# Nanobody mutations against an archaeal transcriptional regulator

The target is a transcriptional regulator from Archaea.

Target sequence: MDGANNGKMQEERYAIDERRQVVDKILNALADKYNRLILTSTIDEPKSALQISKEHGIPASTVYRKLHMLEKDGLIKVDGSVIDNGKRYYLYKSNIKAINIIFTMNTLKVDVILNKDMKRSAYW

Starting nanobody, numbered sequentially along the chain: QVQLVESGGGLVQVGGSLRLSCVVSGSILSRHTMGWYRQAPGKRREMVADIFGSGSTDYAGSVKGRFTISRDNAKKTSYLQMNNVKPEDTGVYYCRLARILDYWGQGTQVTVSS

Structure prediction before any mutation:
């Protein structure tokens, strides 16, 4: 029969489920104070894990662990690198510029203002 | 407009190997996490592997030691090398580029025959 209509309905359901998962990822990430510091401090300028650690007094191992999960969830990205004493350090930049959260008894809505990519396509 | 195009799917015998490719086109300027997910009929889409901007990788437990994810940043491509495939590896494989609303390819079918 008309498989195109059935496929479109399933794609719409997958899109709804995907948006719910994104909302959950954002809320879970923002519940963590270190994630909030990492994201806010990298909105305007890419920073290494060591810079973030030093600026906020967070153990470096903790910053790397948080960056790992933020990268996995697509909330942060690598936007450059620097070499210091022969070692390469990746620079991280938030994918998020701002977030609006509206929670009512009938609604949980998360609106995200995206942070624009830097002009560094050589790292692709 | 960002697009992800998978290739390399098909029929493969149990114990065999297959290599999937995903090419990203469009104006993506940074190294976002890329990944491979799969979906068997009647099941949820599940993570198979992620490769981060740093080159670090994560794998689902069911594929560790058998599958390898890699990326070629100059070609904007991620690869999934599937070795020693099993019947449970059958499904549609989707390429993912992680951003807040992820970019997904249309999928490529992998069928493992006994």
């Amino acid at each position: 029969m008309d498989g195109a209509n059935n496929g479109k309905m399933q794609e719409e359901r997958y899109a709804i489920d995907e948006r719910r998962q994104v909302v959950d990822k954002i809320l879970n990430a923002l519940a963590d104070k270190y994630n909030r510091l990492i994201l806010t401090s990298t909105i305007d300028e890419p920073k290494s894990a060591l810079q973030i650690s030093k600026e906020h007094g967070i153990p470096a191992s903790t910053v790397y662990r948080k960056l790992h999960m933020l990268e996995k969830d697509g909330l942060i990205k690598v936007d450059g690198s620097v070499i210091d004493n022969g070692k390469r350090y990746y620079l991280y930049k938030s994918n998020i510029k701002a977030i609006n959260i509206i929670f009512t008894m009938n609604t949980l809505k998360v609106d995200v203002i995206l942070n624009k990519d830097m002009k560094r396509s050589a790292y692709w | 407009q960002v697009q992800l195009v998978e290739s390399g799917g098909g029929l493969v015998q149990v114990g065999g190997s297959l290599r999937l490719s995903c090419v990203v086109s469009g104006s993506i300027l940074s190294r976002h996490t890329m990944g491979w997910y799969r979906q068997a009929p009647g099941k949820r889409r599940e993570m198979v592997a992620d490769i981060f901007g740093s080159g670090s990788t994560d794998y689902a437990g069911s594929v560790k030691g058998r599958f390898t994810i890699s990326r070629d940043n100059a070609k904007k491509t991620s690869y999934l090398q599937m070795n020693n495939v099993k019947p449970e590896d059958t499904g549609v494989y989707y390429c993912r580029l992680a951003r807040i609303l992820d970019y997904w390819g249309q999928g490529t079918q992998v069928t493992v025959s006994s």

All structures and binding outcomes here are computed, not measured.

## Variant 1: I28V, S54K

In the nanobody, CDR1 residue Ile28 rests against target Trp124 and hydrogen-bonds to it through the backbone, while CDR2 residue Ser54 touches target Tyr90. With valine and lysine in their places, predicted affinity falls sharply, and the starting sequence remains the working design.

No reliable complex emerges. A long, charged lysine may fit poorly beside target Tyr90, but the two mutations are not tested separately.

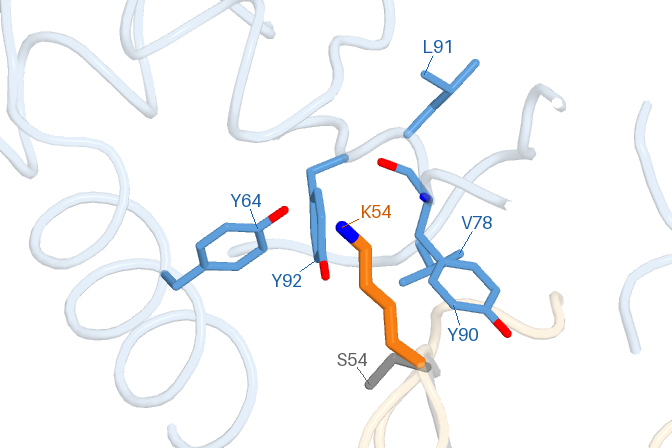
S54K laid onto the earlier pose near target Val78, Tyr90 and Tyr92, with the old side chain gray, the new one orange and target residues blue. These views use one predicted model apiece and draw its polar contacts as dashes; the text counts only contacts that most of the models share.

## Variant 2: D50A

Asp50 in CDR2 forms a salt bridge with target Lys72. The alanine variant scores far below the working design and is dropped.

Its placement on the target is uncertain. Alanine removes the carboxylate, which suggests that the charge pair helps anchor the nanobody.

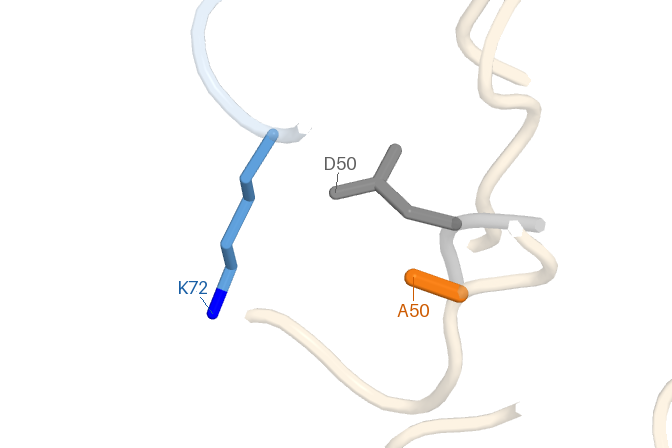
D50A beside target Lys72.

## Variant 3: I28V, T33R, D58G, D102H

Binder Ile28 contacts target Trp124, and Thr33 hydrogen-bonds to the backbone of target Glu71. Asp58 bonds with target His68 and Lys72, while Asp102 in CDR3 grazes target Lys25. Together the mutations are expected to hurt, and none is kept.

There is no trustworthy pose to inspect. Crowding by Arg33 and loss of the Asp58 carboxylate are both plausible causes.

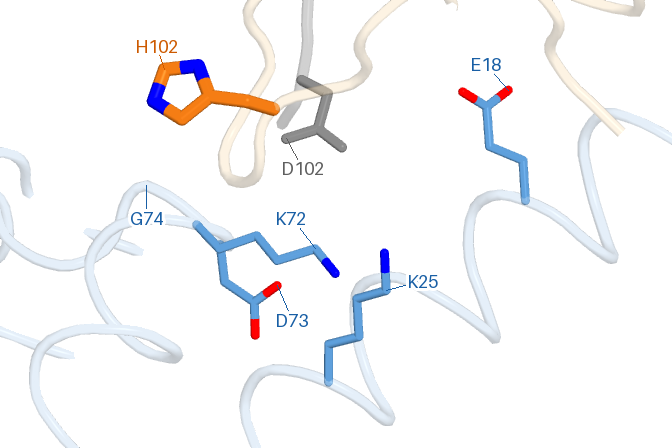
D102H with target Glu18, Lys25 and Asp73.

## Variant 4: S30R, D58W

Ser30 in CDR1 lies against target Lys77 and hydrogen-bonds to target Asp79. Asp58 in CDR2 has a hydrogen bond to target His68 and a salt bridge to target Lys72. The pair of mutations is predicted to be strongly deleterious and is discarded.

The binding mode is unresolved. Both replacements add considerable bulk, and arginine may also be repelled by target Lys77.

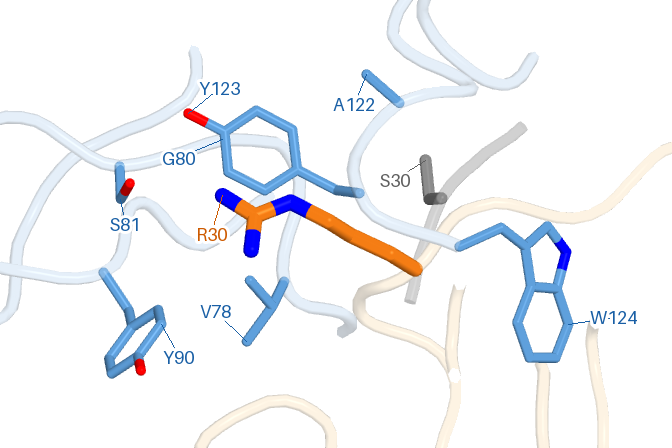
S30R laid onto the earlier pose near target Val78, Tyr123 and Trp124.

## Variant 5: S30V, R96Y, I100F, D102S

Binder Ser30 hydrogen-bonds to target Asp79. In CDR3, Arg96 bonds to the backbone of target Lys72, Ile100 nestles against target Asn95, Ile96, Val112 and Leu114, and Asp102 skims target Lys25. The variant is far inferior by the score, so the working design stands.

No dependable structure results. Phenylalanine may be too large for the hydrophobic patch, though lost hydrogen bonds could matter as much.

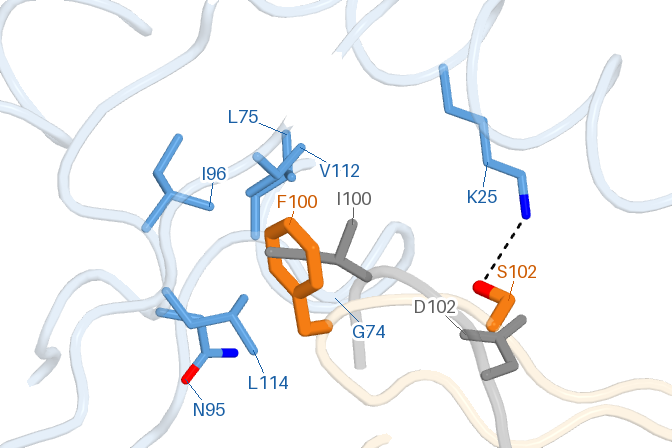
I100F and D102S with target Lys25, Ile96, Val112 and Leu114.

## Variant 6: I28T

Binder Ile28, with its packing and backbone hydrogen bond to target Trp124, becomes the smaller, polar threonine. Predicted affinity is essentially unchanged, and isoleucine stays.

Thr28 still touches the tryptophan but loses the hydrogen bond. The backbone bond between binder Arg31 and target Val78 also disappears, so neither bond seems essential.

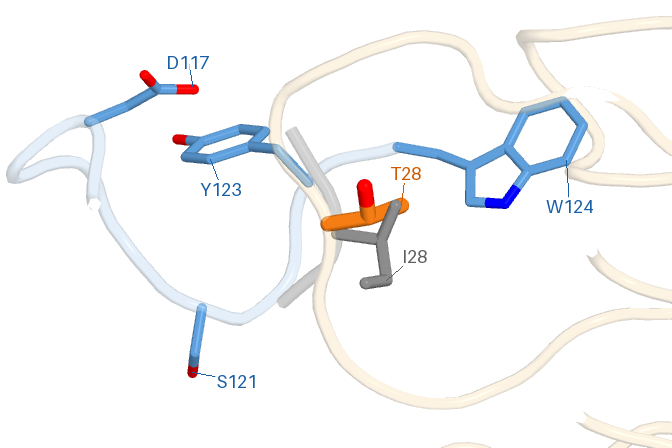
I28T near target Ser121, Tyr123 and Trp124.

## Variant 7: H32Y, T33A, G53A, S54T

Binder His32 leans on target Lys77, Thr33 and Gly53 hydrogen-bond with target Glu71, and Ser54 meets target Tyr90. This combination scores above the starting sequence and becomes the working design.

Tyr32 and Thr54 keep their predecessors' partners, and Ala33 now packs against target Glu71. Ala53 retains its backbone bond and reaches target Val78, while binder Arg99 gains a backbone bond to target Lys25. Lost are the Ser30 bond to target Asp79, the Asp58 salt bridge and the Ile100 contact with target Val112. Added methyl groups in CDR2 may tighten the fit, but no single mutation can take the credit.

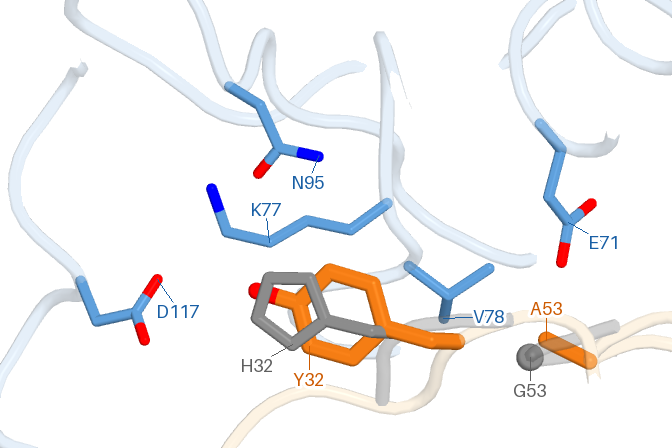
H32Y and G53A with target Glu71, Lys77 and Val78.

## Variant 8: R31P

Arg31 in CDR1 shares a backbone hydrogen bond with target Val78 and touches target Tyr123. With proline, predicted affinity rises, and the mutation is carried forward.

Pro31 gives up that bond but lies against target Tyr123 and Trp124. Proline pairs well with aromatic rings and restricts loop motion, either of which could explain the gain. Binder Arg96 also moves near the like-charged target Lys25.

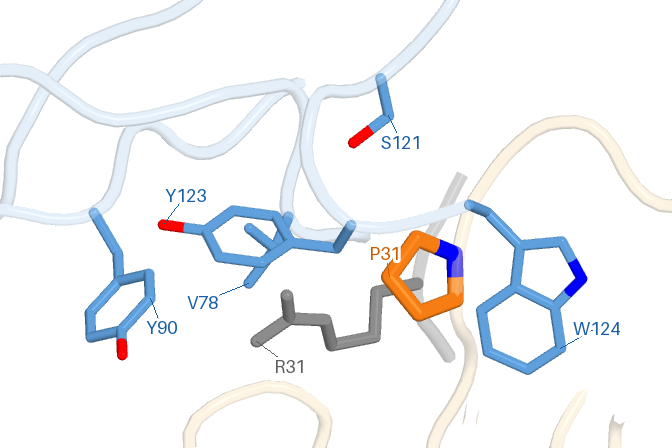
R31P with target Val78, Tyr123 and Trp124.

## Variant 9: T54D

Binder Thr54 sits against target Tyr90. Aspartate here is expected to hurt badly, so threonine remains.

The model cannot place this variant with confidence. A carboxylate probably costs too much to strip of water against an aromatic surface.

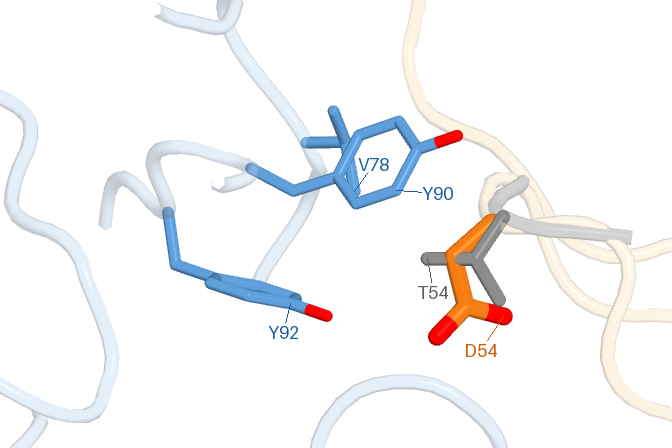
T54D laid onto the earlier pose near target Val78, Tyr90 and Tyr92.

## Variant 10: F52N

Phe52 in CDR2 spans His68, Glu71 and Lys72 on a target helix. Changing it to asparagine makes predicted affinity fall steeply, and the change is rejected.

No convincing complex is found. A small amide likely cannot replace the broad nonpolar surface that the ring lays across the helix.

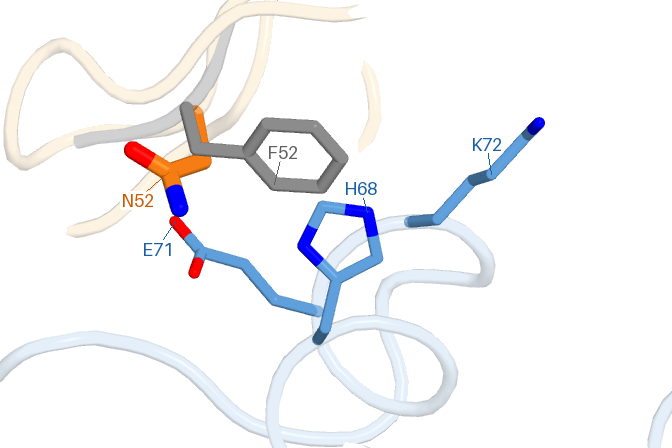
F52N laid onto the earlier pose beside target His68, Glu71 and Lys72.

## Variant 11: S56A, I100V, L101F

Ser56 in CDR2 has no lasting target contact. Binder Ile100 touches target Ile96, Val112 and Leu114, with a backbone bond to target Lys25, and Leu101 meets target Glu18 and Val22. The variant is superior by the score, and all three mutations join the working design.

Val100 preserves the isoleucine's contacts and adds a backbone hydrogen bond with target Gly74. Phe101 rests on target Val22, and Ala56 stays unengaged. The shorter valine may let CDR3 settle closer, although its contribution is not isolated.

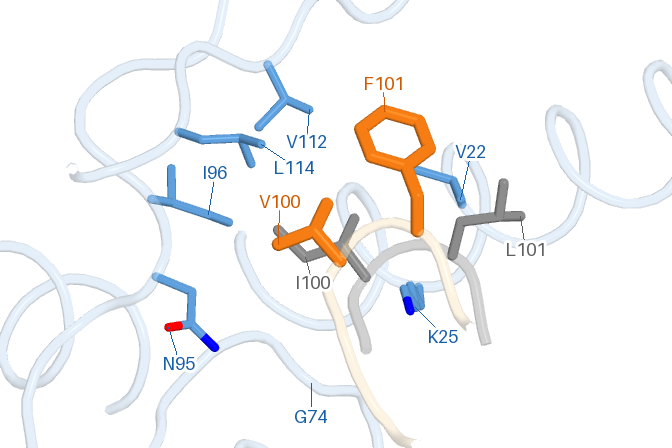
I100V and L101F with target Val22, Gly74, Ile96, Val112 and Leu114.

## Variant 12: D50V, D58E

Binder Asp50 pairs with target Lys72, and Asp58 hydrogen-bonds to target His68. The double mutant scores far below the working design and is set aside.

Its pose is unreliable. As with D50A, loss of the salt bridge is a likely cause, and a longer acid at position 58 apparently does not compensate.

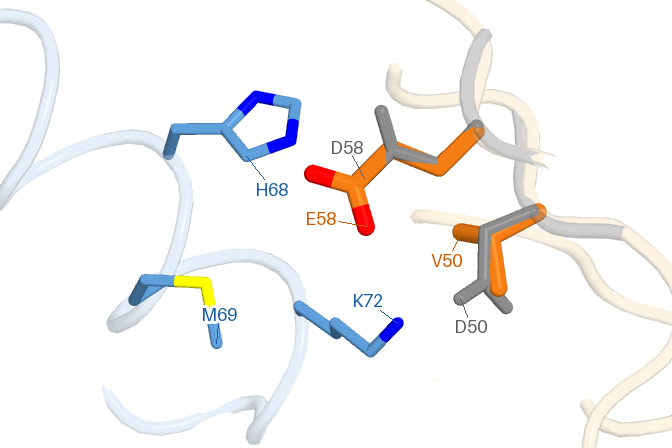
D50V and D58E laid onto the earlier pose near target His68, Met69 and Lys72.

## Variant 13: S30E

Binder Ser30 now only brushes target Lys77, Val78, Asp79 and Trp124. Glutamate is predicted to be highly deleterious, and serine is retained.

The nanobody shifts, leaving Glu30 without a stable partner and bringing Pro31 against target Lys77. Limited room or repulsion from target Asp79 may be responsible. Light contact does not guarantee that a position is free to change.

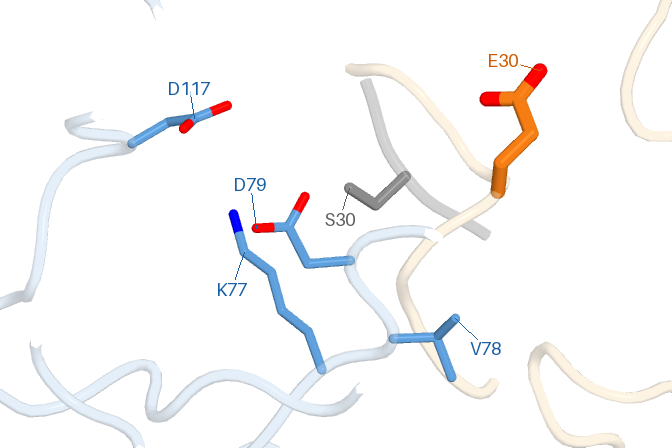
S30E with target Lys77, Val78 and Asp79.

## Variant 14: L29Y, D50W, T54I, V100M

Leu29 in CDR1 lies against target Asp117 and Arg120. Binder Asp50 pairs with target Lys72, Thr54 touches target Tyr90, and Val100 occupies the patch around target Ile96. Predicted affinity falls a long way, leaving the working design unchanged.

No bound arrangement is well supported. Removing Asp50 could suffice to explain this, and the larger side chains may add crowding.

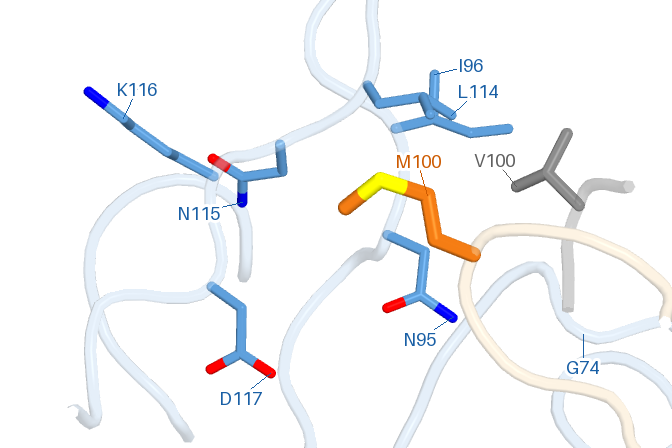
V100M laid onto the earlier pose near target Gly74, Ile96 and Leu114.

## Variant 15: Y32R, R99G

Binder Tyr32 rests on target Lys77, and Arg99 in CDR3 bonds to target Lys25 through its backbone. These mutations are expected to help, and both are adopted.

Arg32 and Gly99 keep the same contacts, so those do not explain the gain. Binder Arg96, however, no longer sits close to target Lys25. Less positive charge near that lysine is a possible reason, though the mutations are only tested together.

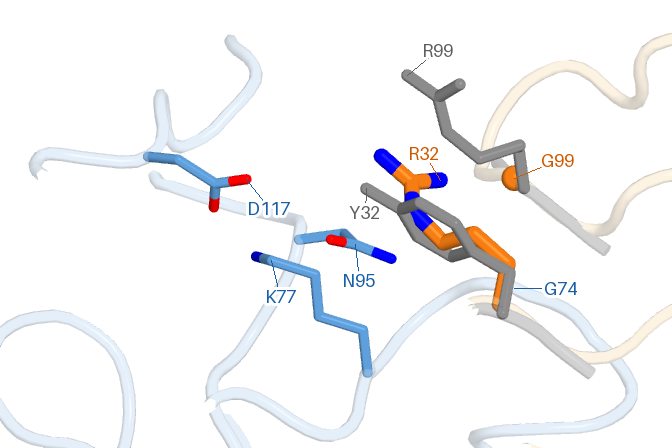
Y32R and R99G with target Gly74, Lys77, Asn95 and Asp117.

## Variant 16: S30N, G99A, V100A

Binder Ser30 touches target Lys77 and makes a backbone bond to target Trp124. Gly99 and Val100 bond to target Lys25, and Val100 also engages target Gly74 and the hydrophobic patch. By the score the variant is greatly inferior, and it is not kept.

The pose moves, and none of the new residues holds a steady contact. Binder Leu29 loses target Arg120 and Ser121, and Pro31 loses target Tyr123. Ala100 may underfill the patch, but position 30 is also sensitive.

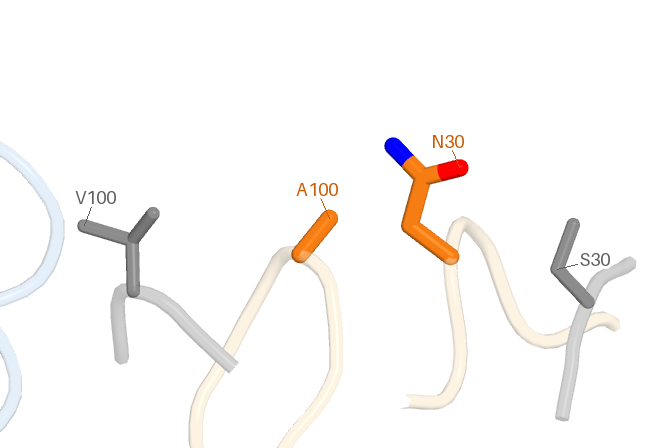
V100A and S30N, with the old binder laid onto the new pose and no target residue close enough to draw.

## Variant 17: I28F, T54I, D102P

Binder Ile28 now just grazes target Trp124, Thr54 contacts target Tyr90, and Asp102 forms a salt bridge with target Lys25. The variant scores below the working design and is dropped.

Phe28 finds no steady partner, Ile54 still meets target Tyr90, and Pro102 only skims target Val22 and Lys25. Binder Arg96 again approaches that lysine, while CDR1 loses contacts with target Asp117, Ser121 and Tyr123. The missing salt bridge and a loosened CDR1 may both contribute.

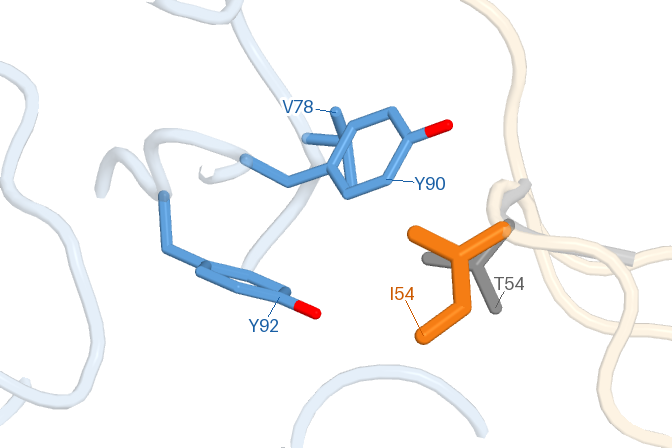
T54I with target Val78, Tyr90 and Tyr92.

## The final design

Variant 15 is the best overall and scores far above the start, with a confidently predicted interface. It carries R31P, H32R, T33A, G53A, S54T, S56A, R99G, I100V and L101F.

Final sequence: QVQLVESGGGLVQVGGSLRLSCVVSGSILSPRAMGWYRQAPGKRREMVADIFATGATDYAGSVKGRFTISRDNAKKTSYLQMNNVKPEDTGVYYCRLAGVFDYWGQGTQVTVSS

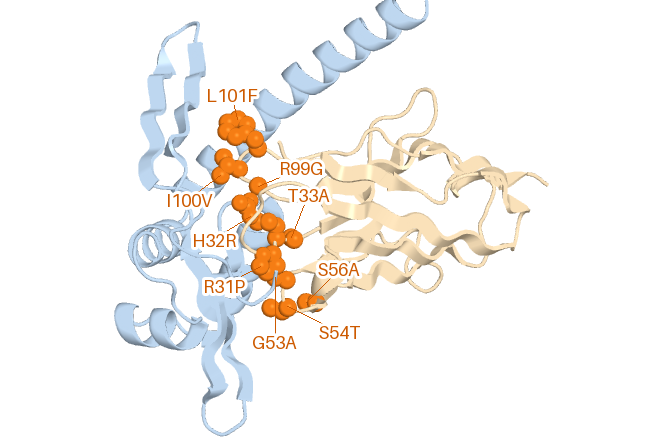
The final complex, with the target pale blue, the binder pale orange and side chains that differ from the start as orange spheres.

## What this target wants from a binder

In CDR2, the predictions favor aspartate at 50 for target Lys72, an aromatic ring at 52 across the target helix, and a small, uncharged residue at 54 against target Tyr90. Single mutations support all three. Ala53 and Asp58 add contacts, though their individual value is untested.

In CDR1, they favor a small serine at 30 and proline at 31 against target Tyr123 and Trp124. Position 28 tolerates threonine in the starting design.

In CDR3, where the evidence comes from combined mutations, they favor a medium, branched hydrophobic residue at 100 for target Ile96, Val112 and Leu114. A hydrophobic residue at 101 covers target Val22, while the Gly99 backbone and an acid at 102 engage target Lys25.

The predictions argue against removing the Asp50 charge, making position 52 small and polar, placing a charge at 54 or enlarging Ser30. More tentatively, they disfavor very small or bulky residues at 100 and positive charge near target Lys25.